# Nanobody variants against a Nitrobacteraceae 2Fe-2S ferredoxin

Target, the 2Fe-2S ferredoxin: MAKINFTDHAGTTRTVDAETGSTVMEAAIRNAIPGIEAECGGACACATCHVYVDEAWRAKVGDPTPMEEDMLDFGYDVRPNSRLSCQIKVTDELDGLVVSTPERQA

Starting nanobody (numbered sequentially, like the target): QVQLQESGGGLVQAGGSLRLSCAASAADFSNYTMGWYRQAPGKERAAAAAAYRNGGTTAADSVKGRFTISRDNAKNTVYLQMNSLKPEDTAVYYCAAFRLSGPLTVYWGQGTQVTVSS

A model of the two together, with the target as the first chain:
């Protein structure tokens, strides 16, 4: 289990428990995180699961692959720390992970 | 596993319209997110539009309001309706299919040339 902190565009942070081996997107959907649940609707349309990884966590989360970067090109307000949350696997090393959601999903 | 074939490209005058098609050889086409990308001469490939599995669509700001993506899951086909074309829309247009179950996998078509003359 790892704790994940989701901060929305308004600055509200919600902390959830995530199962090791699942994805950050799955944790968000299971816990009805605003900004991801509304855009993804429980379907695996991962282009709408865009999050920003806190700078302190980027090294541990790692960089997107070229294929993920191609998908991110459709994202809203993509930044250097953008990731698709369906591509971030939850590990014990990510306990305390901080991500934020964009103002909207594409 | 998945093969994509684009069609419908060609030469068109500015202000004109074209409709691109992308036929997919996929048994589970409805489970793919489909996208159109374009690569202008001397530029990096850029996203143009996407059609998600849940029926949602999006378009890049540069083409929003002019390009409309649609898909027909019964025909394993995705379309790009391009209206009000501009010379800067000149590019090779690529169809892409994204498999999102398991590792992210993308399949690319061979591309179709669109040339918009002034």
């Amino acid at each position: 289990m790892a704790k994940i902190n989701f901060t929305d565009h308004a600055g509200t942070t919600r902390t959830v428990d995530a199962e090791t081996g699942s994805t950050v997107m799955e944790a968000a959907i299971r816990n009805a995180i605003p900004g991801i649940e509304a855009e993804c609707g429980g379907a695996c349309a991962c282009a709408t699961c865009h999050v920003y990884v806190d700078e302190a966590w980027r090294a541990k989360v790692g960089d997107p692959t070229p294929m993920e970067e191609d998908m991110l090109d459709f994202g809203y307000d993509v930044r250097p720390n953008s990731r698709l949350s369906c591509q971030i696997k939850v590990t014990d090393e990510l306990d305390g992970l901080v991500v934020s959601t964009p103002e909207r999903q594409a | 596993q998945v093969q994509l074939q684009e069609s419908g490209g060609g030469l068109v005058q500015a202000g004109g319209s074209l409709r691109l098609s992308c036929a997919a050889s996929a048994a589970d086409f409805s489970n793919y997110t489909m996208g159109w990308y374009r690569q202008a001469p001397g530029k990096e490939r850029a996203a143009a539009a996407a059609a998600y599995r849940n029926g949602g669509t999006t378009a890049a700001d540069s083409v929003k309001g002019r390009f409309t993506i649609s898909r027909d899951n019964a025909k394993n086909t995705v379309y790009l309706q391009m209206n009000s074309l501009k010379p800067e829309d000149t590019a090779v247009y690529y169809c892409a299919a994204f498999r999102l179950s398991g590792p992210l996998t993308v399949y690319w078509g061979q591309g179709t040339q669109v040339t918009v003359s002034s």

All structures and outcomes were computational predictions, and none was measured in the laboratory.

## Variant 1: A50N + N54W

Both replacements fell in the binder's CDR2, where A50 rested against target F74 and N54 grazed target E39 and C40. Predicted binding was reduced, and the starting design remained the running best. The variant could not be placed reliably on the target. A polar amide beside F74 or the bulk of tryptophan may have been responsible.

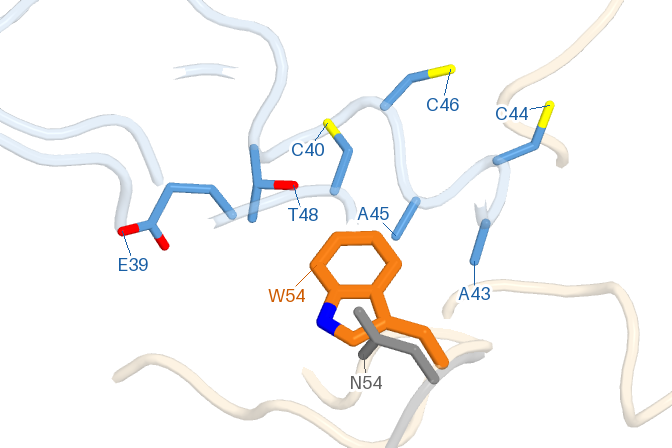
N54W, laid onto the earlier design's pose near target E39, C40 and A43–C46, with the old side chain gray, the new one orange and target residues blue. Only one of the repeated predictions is pictured each time, with dashes for its possible hydrogen bonds; the description keeps to bonds found in a majority of the models.

## Variant 2: R53S

R53, in CDR2, made only glancing contact with target loop residues A43, C44 and A45. Serine improved predicted binding and was carried forward. It merely brushed A45, so the benefit probably came from removing a long, charged side chain that had no acidic partner on this loop.

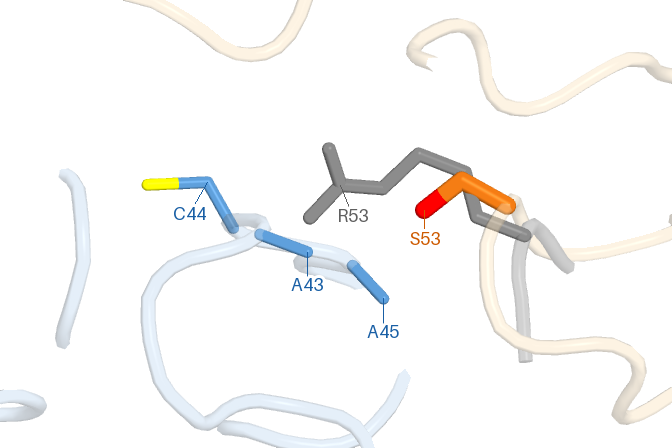
R53S beside target A43, C44 and A45.

## Variant 3: G102Y

G102, in CDR3, lay just within reach of target Q87. With tyrosine, predicted binding was improved, giving a new running best. The ring lay against target Q87 and K89. Binder S101 also gained a backbone hydrogen bond to Q87, binder L104 packed against Q87, and binder Y52 reached target M71. Tyrosine likely covered surface that glycine could not, while steadying the loop.

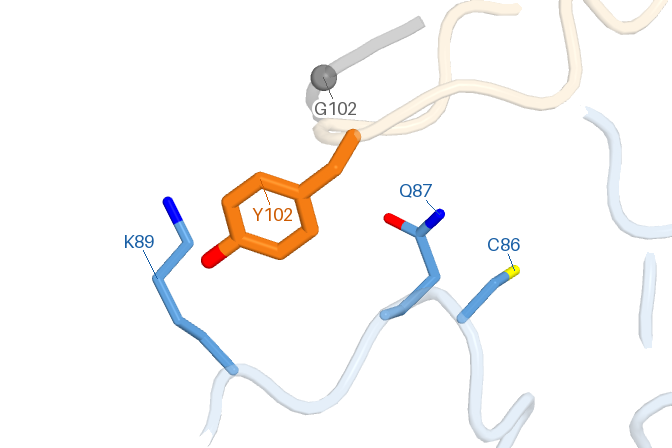
G102Y with target C86, Q87 and K89.

## Variant 4: Y52V + L100W + T105F

Y52 in CDR2 contacted target C46, A47 and M71. In CDR3, L100 sat against target C44, A45, C46 and M71, while T105 skimmed target M67. The combination reduced predicted binding and was dropped.

V52 kept only C46, and F105 still hardly met M67. W100 lay against target G42, A43, C44 and C86 and hydrogen-bonded to the G42 backbone. Positions 52 and 100 had thus both left M71, a hydrophobic loss that the new contacts apparently did not repay.

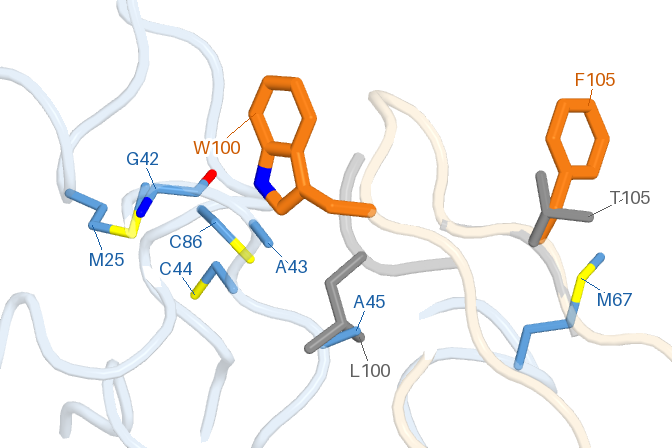
L100W + T105F with target G42–A45, M67 and C86.

## Variant 5: G35R + A50M + F98Y

G35 in CDR1 had no lasting target contact, A50 in CDR2 touched target F74, and F98 in CDR3 lay against target D70 and M71. Predicted binding was greatly reduced, so the running best stood.

R35 hydrogen-bonded to the backbone of D70 and M71, M50 stayed on F74, and Y98 retained M71 but not D70. Binder T33 lost M71, and binder Y37 lost F74 and its bond to the D70 backbone, although it formed another to that residue. Three larger side chains may have crowded this target helix, but their effects were not separated.

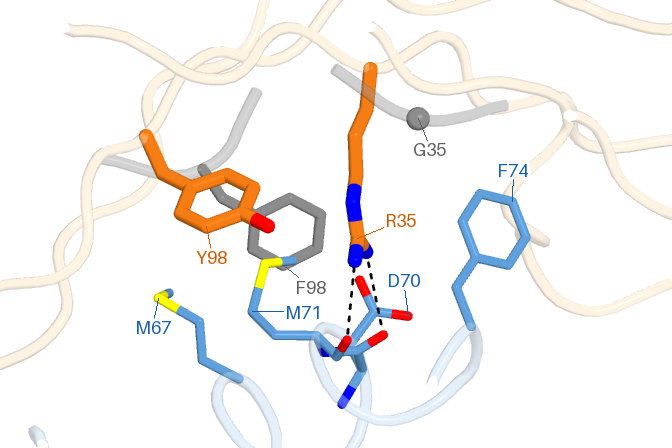
F98Y + G35R with target M67, D70, M71 and F74.

## Variant 6: S101T + L104M

Both CDR3 residues formed backbone hydrogen bonds to target Q87, and L104 also packed against target M67, E68 and Q87. The pair improved predicted binding and joined the running best. T101 and M104 made the same contacts as before, leaving the gain unexplained. Flexible methionine may have fitted more closely, or branched threonine may have stiffened the loop.

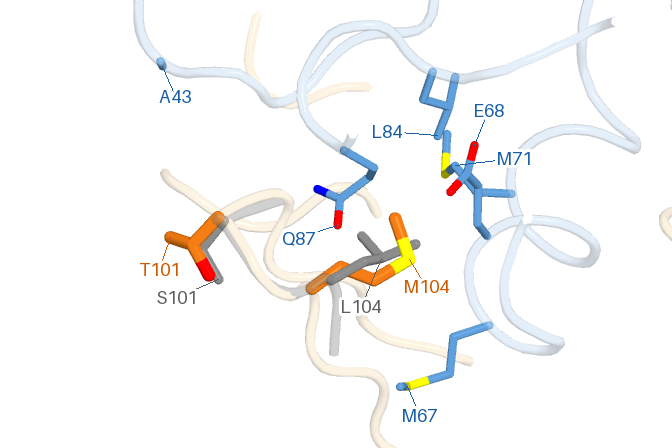
L104M + S101T with target M67, E68, M71 and Q87.

## Variant 7: M104Y

Binder M104 nestled among target M67, E68 and Q87, with a backbone hydrogen bond to the last. Tyrosine sharply reduced predicted binding and was not kept. No dependable binding arrangement emerged. A site that accepted leucine and methionine probably lacked room for a broad, rigid ring.

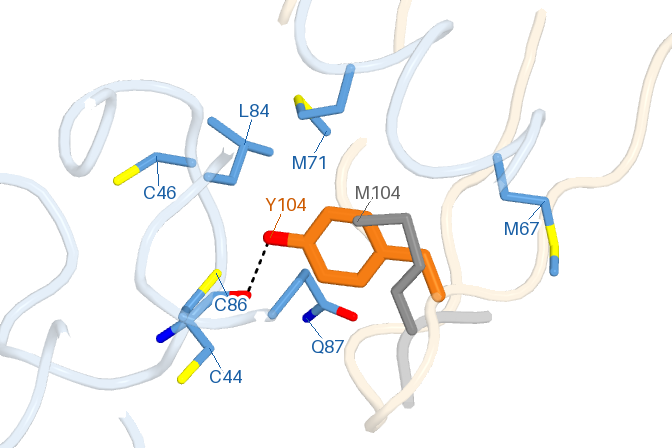
M104Y near target M67, M71, L84, C86 and Q87.

## Variant 8: N31H + T33D + R99L

In CDR1, T33 touched target M71, whereas N31 had no persistent contact, and neither did R99 in CDR3. Predicted binding was improved, and all three replacements were carried forward.

D33 kept M71 and added a hydrogen bond to the backbone of target A47. H31 brushed target A45, and L99 remained out of contact. Aspartate suits exposed backbone NH groups, and losing an arginine could have helped near this acidic target, but no replacement could be credited alone.

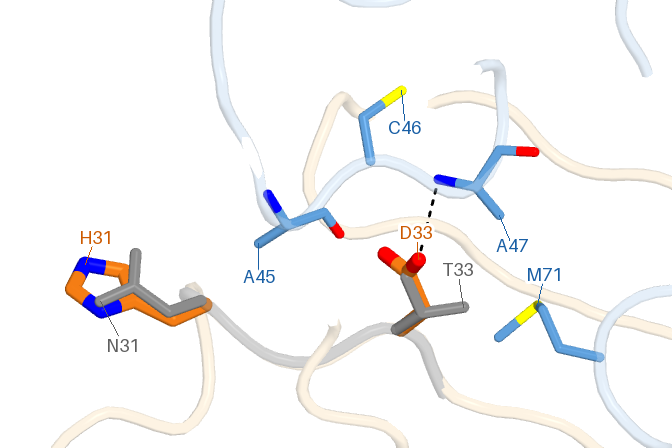
T33D + N31H with target A45, C46, A47 and M71.

## Variant 9: T58V

T58, in CDR2, leaned on target F74. Valine left predicted binding essentially unchanged, and the running best kept threonine. The similarly shaped V58 made the same contact, suggesting that the hydroxyl contributed little.

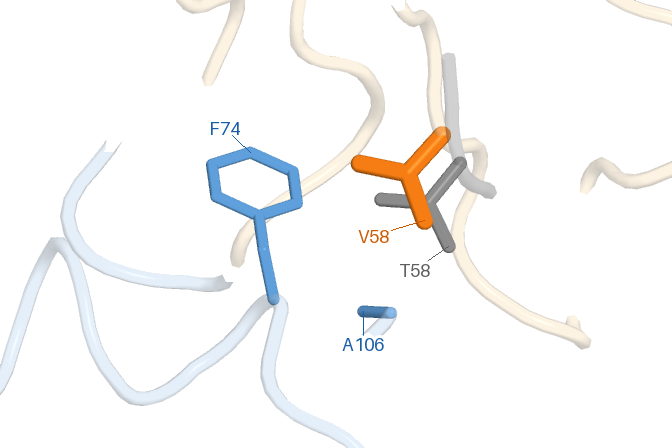
T58V with target F74 and A106.

## Variant 10: T58F

The same binder threonine, lying against target F74, was replaced with phenylalanine. This reduced predicted binding, and T58 was retained. F58 still touched F74, while binder Y52 gained contacts with target M71 and F74, including a hydrogen bond to the F74 backbone. These additions did not account for the decline, though the larger ring may have fitted awkwardly.

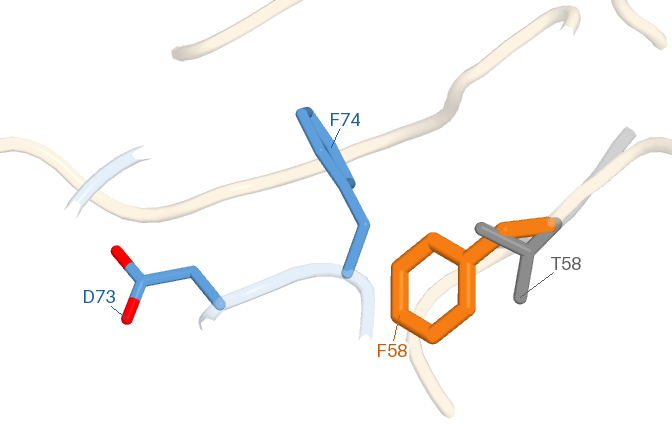
T58F with target D73 and F74.

## Variant 11: F98S

F98, in CDR3, covered target D70 and M71. With serine, predicted binding was markedly reduced, and the variant was discarded. S98 scarcely reached M71, and binder D33 lost that residue too, although binder M104 now touched it. Removing the ring probably left a gap in the hydrophobic packing around the target methionine.

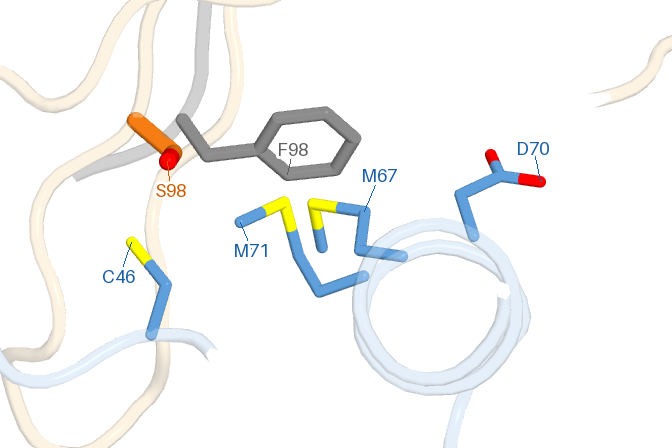
F98S with target C46, M67, D70 and M71.

## Variant 12: D33N + M104A

Binder D33 touched target M71 and hydrogen-bonded to the target A47 backbone, while binder M104 packed against target M67, E68 and Q87. Predicted binding was strongly reduced, and neither replacement was adopted.

N33 bonded to the target A45 backbone instead and lost M71. A104 kept M67 and its backbone bond to Q87 but no longer packed against E68 or Q87. Losing the charge at 33, underfilling the site at 104, or both could have been the cause.

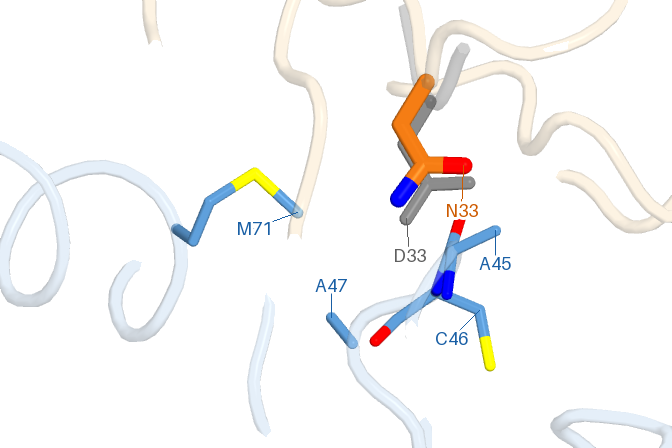
D33N with target A45, C46, A47 and M71.

## Variant 13: Y52F + V106A

At this stage Y52 in CDR2 packed only against target A47, and V106 in CDR3 against target M67. Together the replacements improved predicted binding, and the variant became the running best.

F52 spanned target A45, A47, M71 and F74, while binder A106 held on to M67. Without its hydroxyl, the ring may have settled more easily into this nonpolar patch, although the alanine could also have contributed.

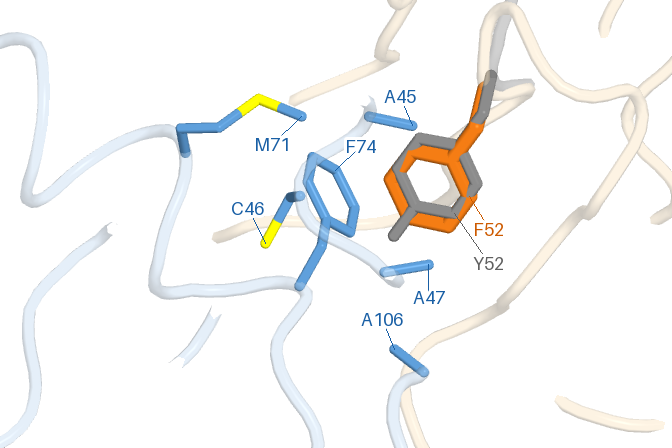
Y52F with target A45, A47, M71 and F74.

## Variant 14: S53T + N54P + A106K

In CDR2, S53 lightly touched target A43 and A45, and N54 grazed target A45 and T48. Binder A106 rested on target M67. The outcome was a large reduction in predicted binding, leaving the running best in place.

T53 skimmed target C40, and P54 lay against target E39 and C40. K106 kept M67 and formed a salt bridge with target D70, but binder R45 lost its own bridge to D70 and binder W108 lost contact with it. Binder F52 also left target F74. Lysine may have displaced established partners of D70, and proline may have reshaped CDR2.

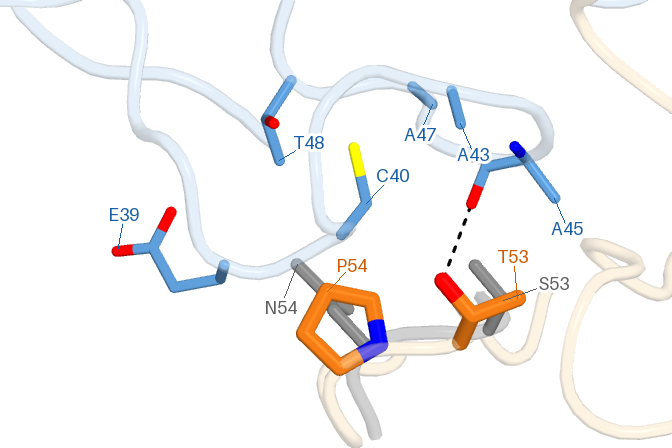
N54P + S53T with target E39, C40, A43, A45 and T48.

## Variant 15: Y102K + M104R

In CDR3, Y102 lay against target T23, Q87 and K89, and M104 against target M67, E68 and Q87. The two replacements reduced predicted binding and were set aside.

The nanobody adopted a different pose. K102 touched target P66 and hydrogen-bonded to the target P64 backbone, while R104 met target E69 and formed salt bridges with target D70 and D73. The positive charges seemed to draw CDR3 toward this acidic stretch at the expense of its hold on Q87.

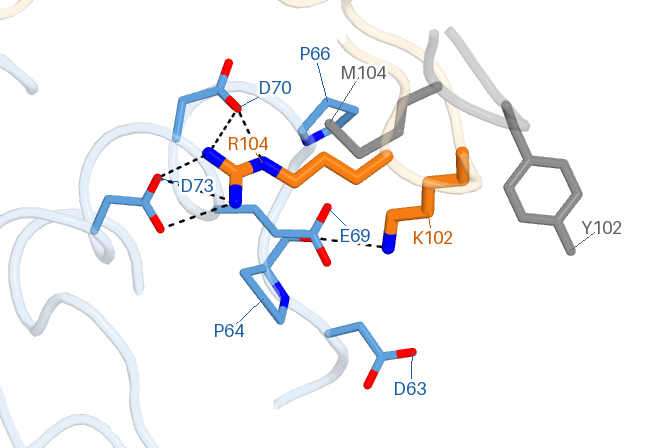
M104R + Y102K, with the old binder laid onto the new pose, near target P64, P66, E69, D70 and D73.

## Variant 16: L100F

L100, in CDR3, fitted against target C44, A45, M71 and C86. Predicted binding was greatly reduced by phenylalanine, so leucine stayed. F100 kept M71 and C86 but exchanged C44 and A45 for target C46 and L84, and binder F52 lost target M71 and F74. The larger ring likely disturbed its neighbor's packing, consistent with the decline in the variant containing W100.

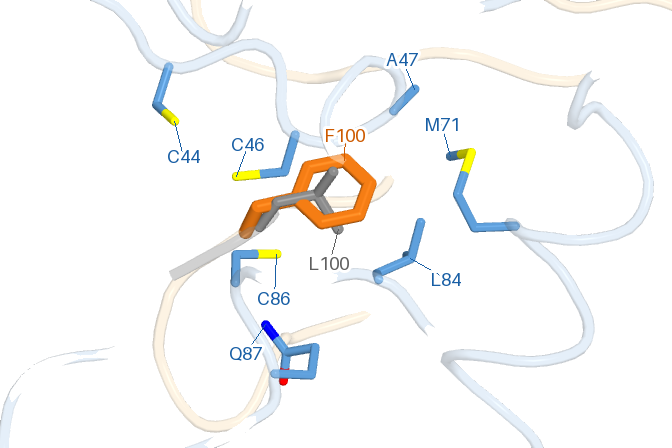
L100F with target C44, C46, M71, L84 and C86.

## Variant 17: F52V

F52, in CDR2, contacted target A45, A47, M71 and F74. Valine substantially reduced predicted binding and was not carried forward. V52 made only a faint contact with target A47. As in variant 4, it appeared too short to connect the cysteine-rich loop with the helix bearing M71.

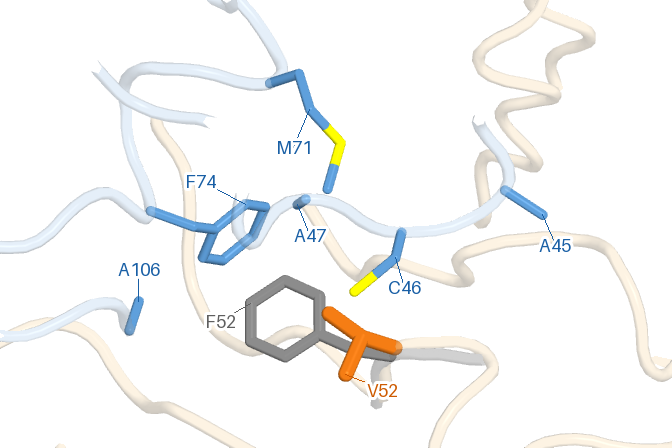
F52V with target A45, A47, M71 and F74.

## The best design

Variant 13 was the best overall, with a confidently modelled interface and predicted binding greatly improved over the start. It carried N31H + T33D + Y52F + R53S + R99L + S101T + G102Y + L104M + V106A.

Final sequence: QVQLQESGGGLVQAGGSLRLSCAASAADFSHYDMGWYRQAPGKERAAAAAAFSNGGTTAADSVKGRFTISRDNAKNTVYLQMNSLKPEDTAVYYCAAFLLTYPMTAYWGQGTQVTVSS

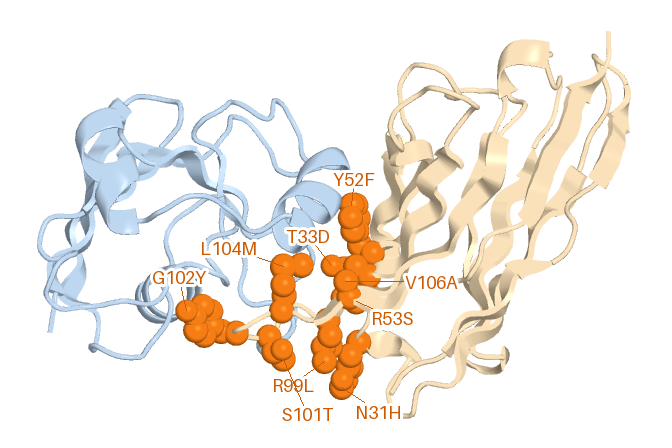
The final complex, with the target pale blue, the binder pale orange and side chains that differ from the start as orange spheres.

## What the target wants from a binder

The predictions favored close hydrophobic packing around target M71 and the C44–A47 loop, supplied by aromatic rings at binder 52 and 98 and leucine at 100. Aspartate at binder 33, bonded to the loop backbone (target C46 in the final model), and a small residue at 53 complemented this core.

At target Q87, they favored tyrosine at binder 102, a flexible aliphatic side chain at 104, and backbone hydrogen bonds from 101 and 104. Target D70 was held by framework residues Y37, R45 and W108. Target F74 was met by binder Y37, F52 and the small A47, A50 and T58, with valine equally acceptable at 58.

Single replacements argued against shrinking binder 52 or 98 and against aromatic rings at 58, 100 or 104. Combined replacements suggested, less certainly, avoiding added positive charges at 35, 102, 104 and 106. New hydrogen bonds and salt bridges did not improve predicted binding in variants that gave up established packing to form them.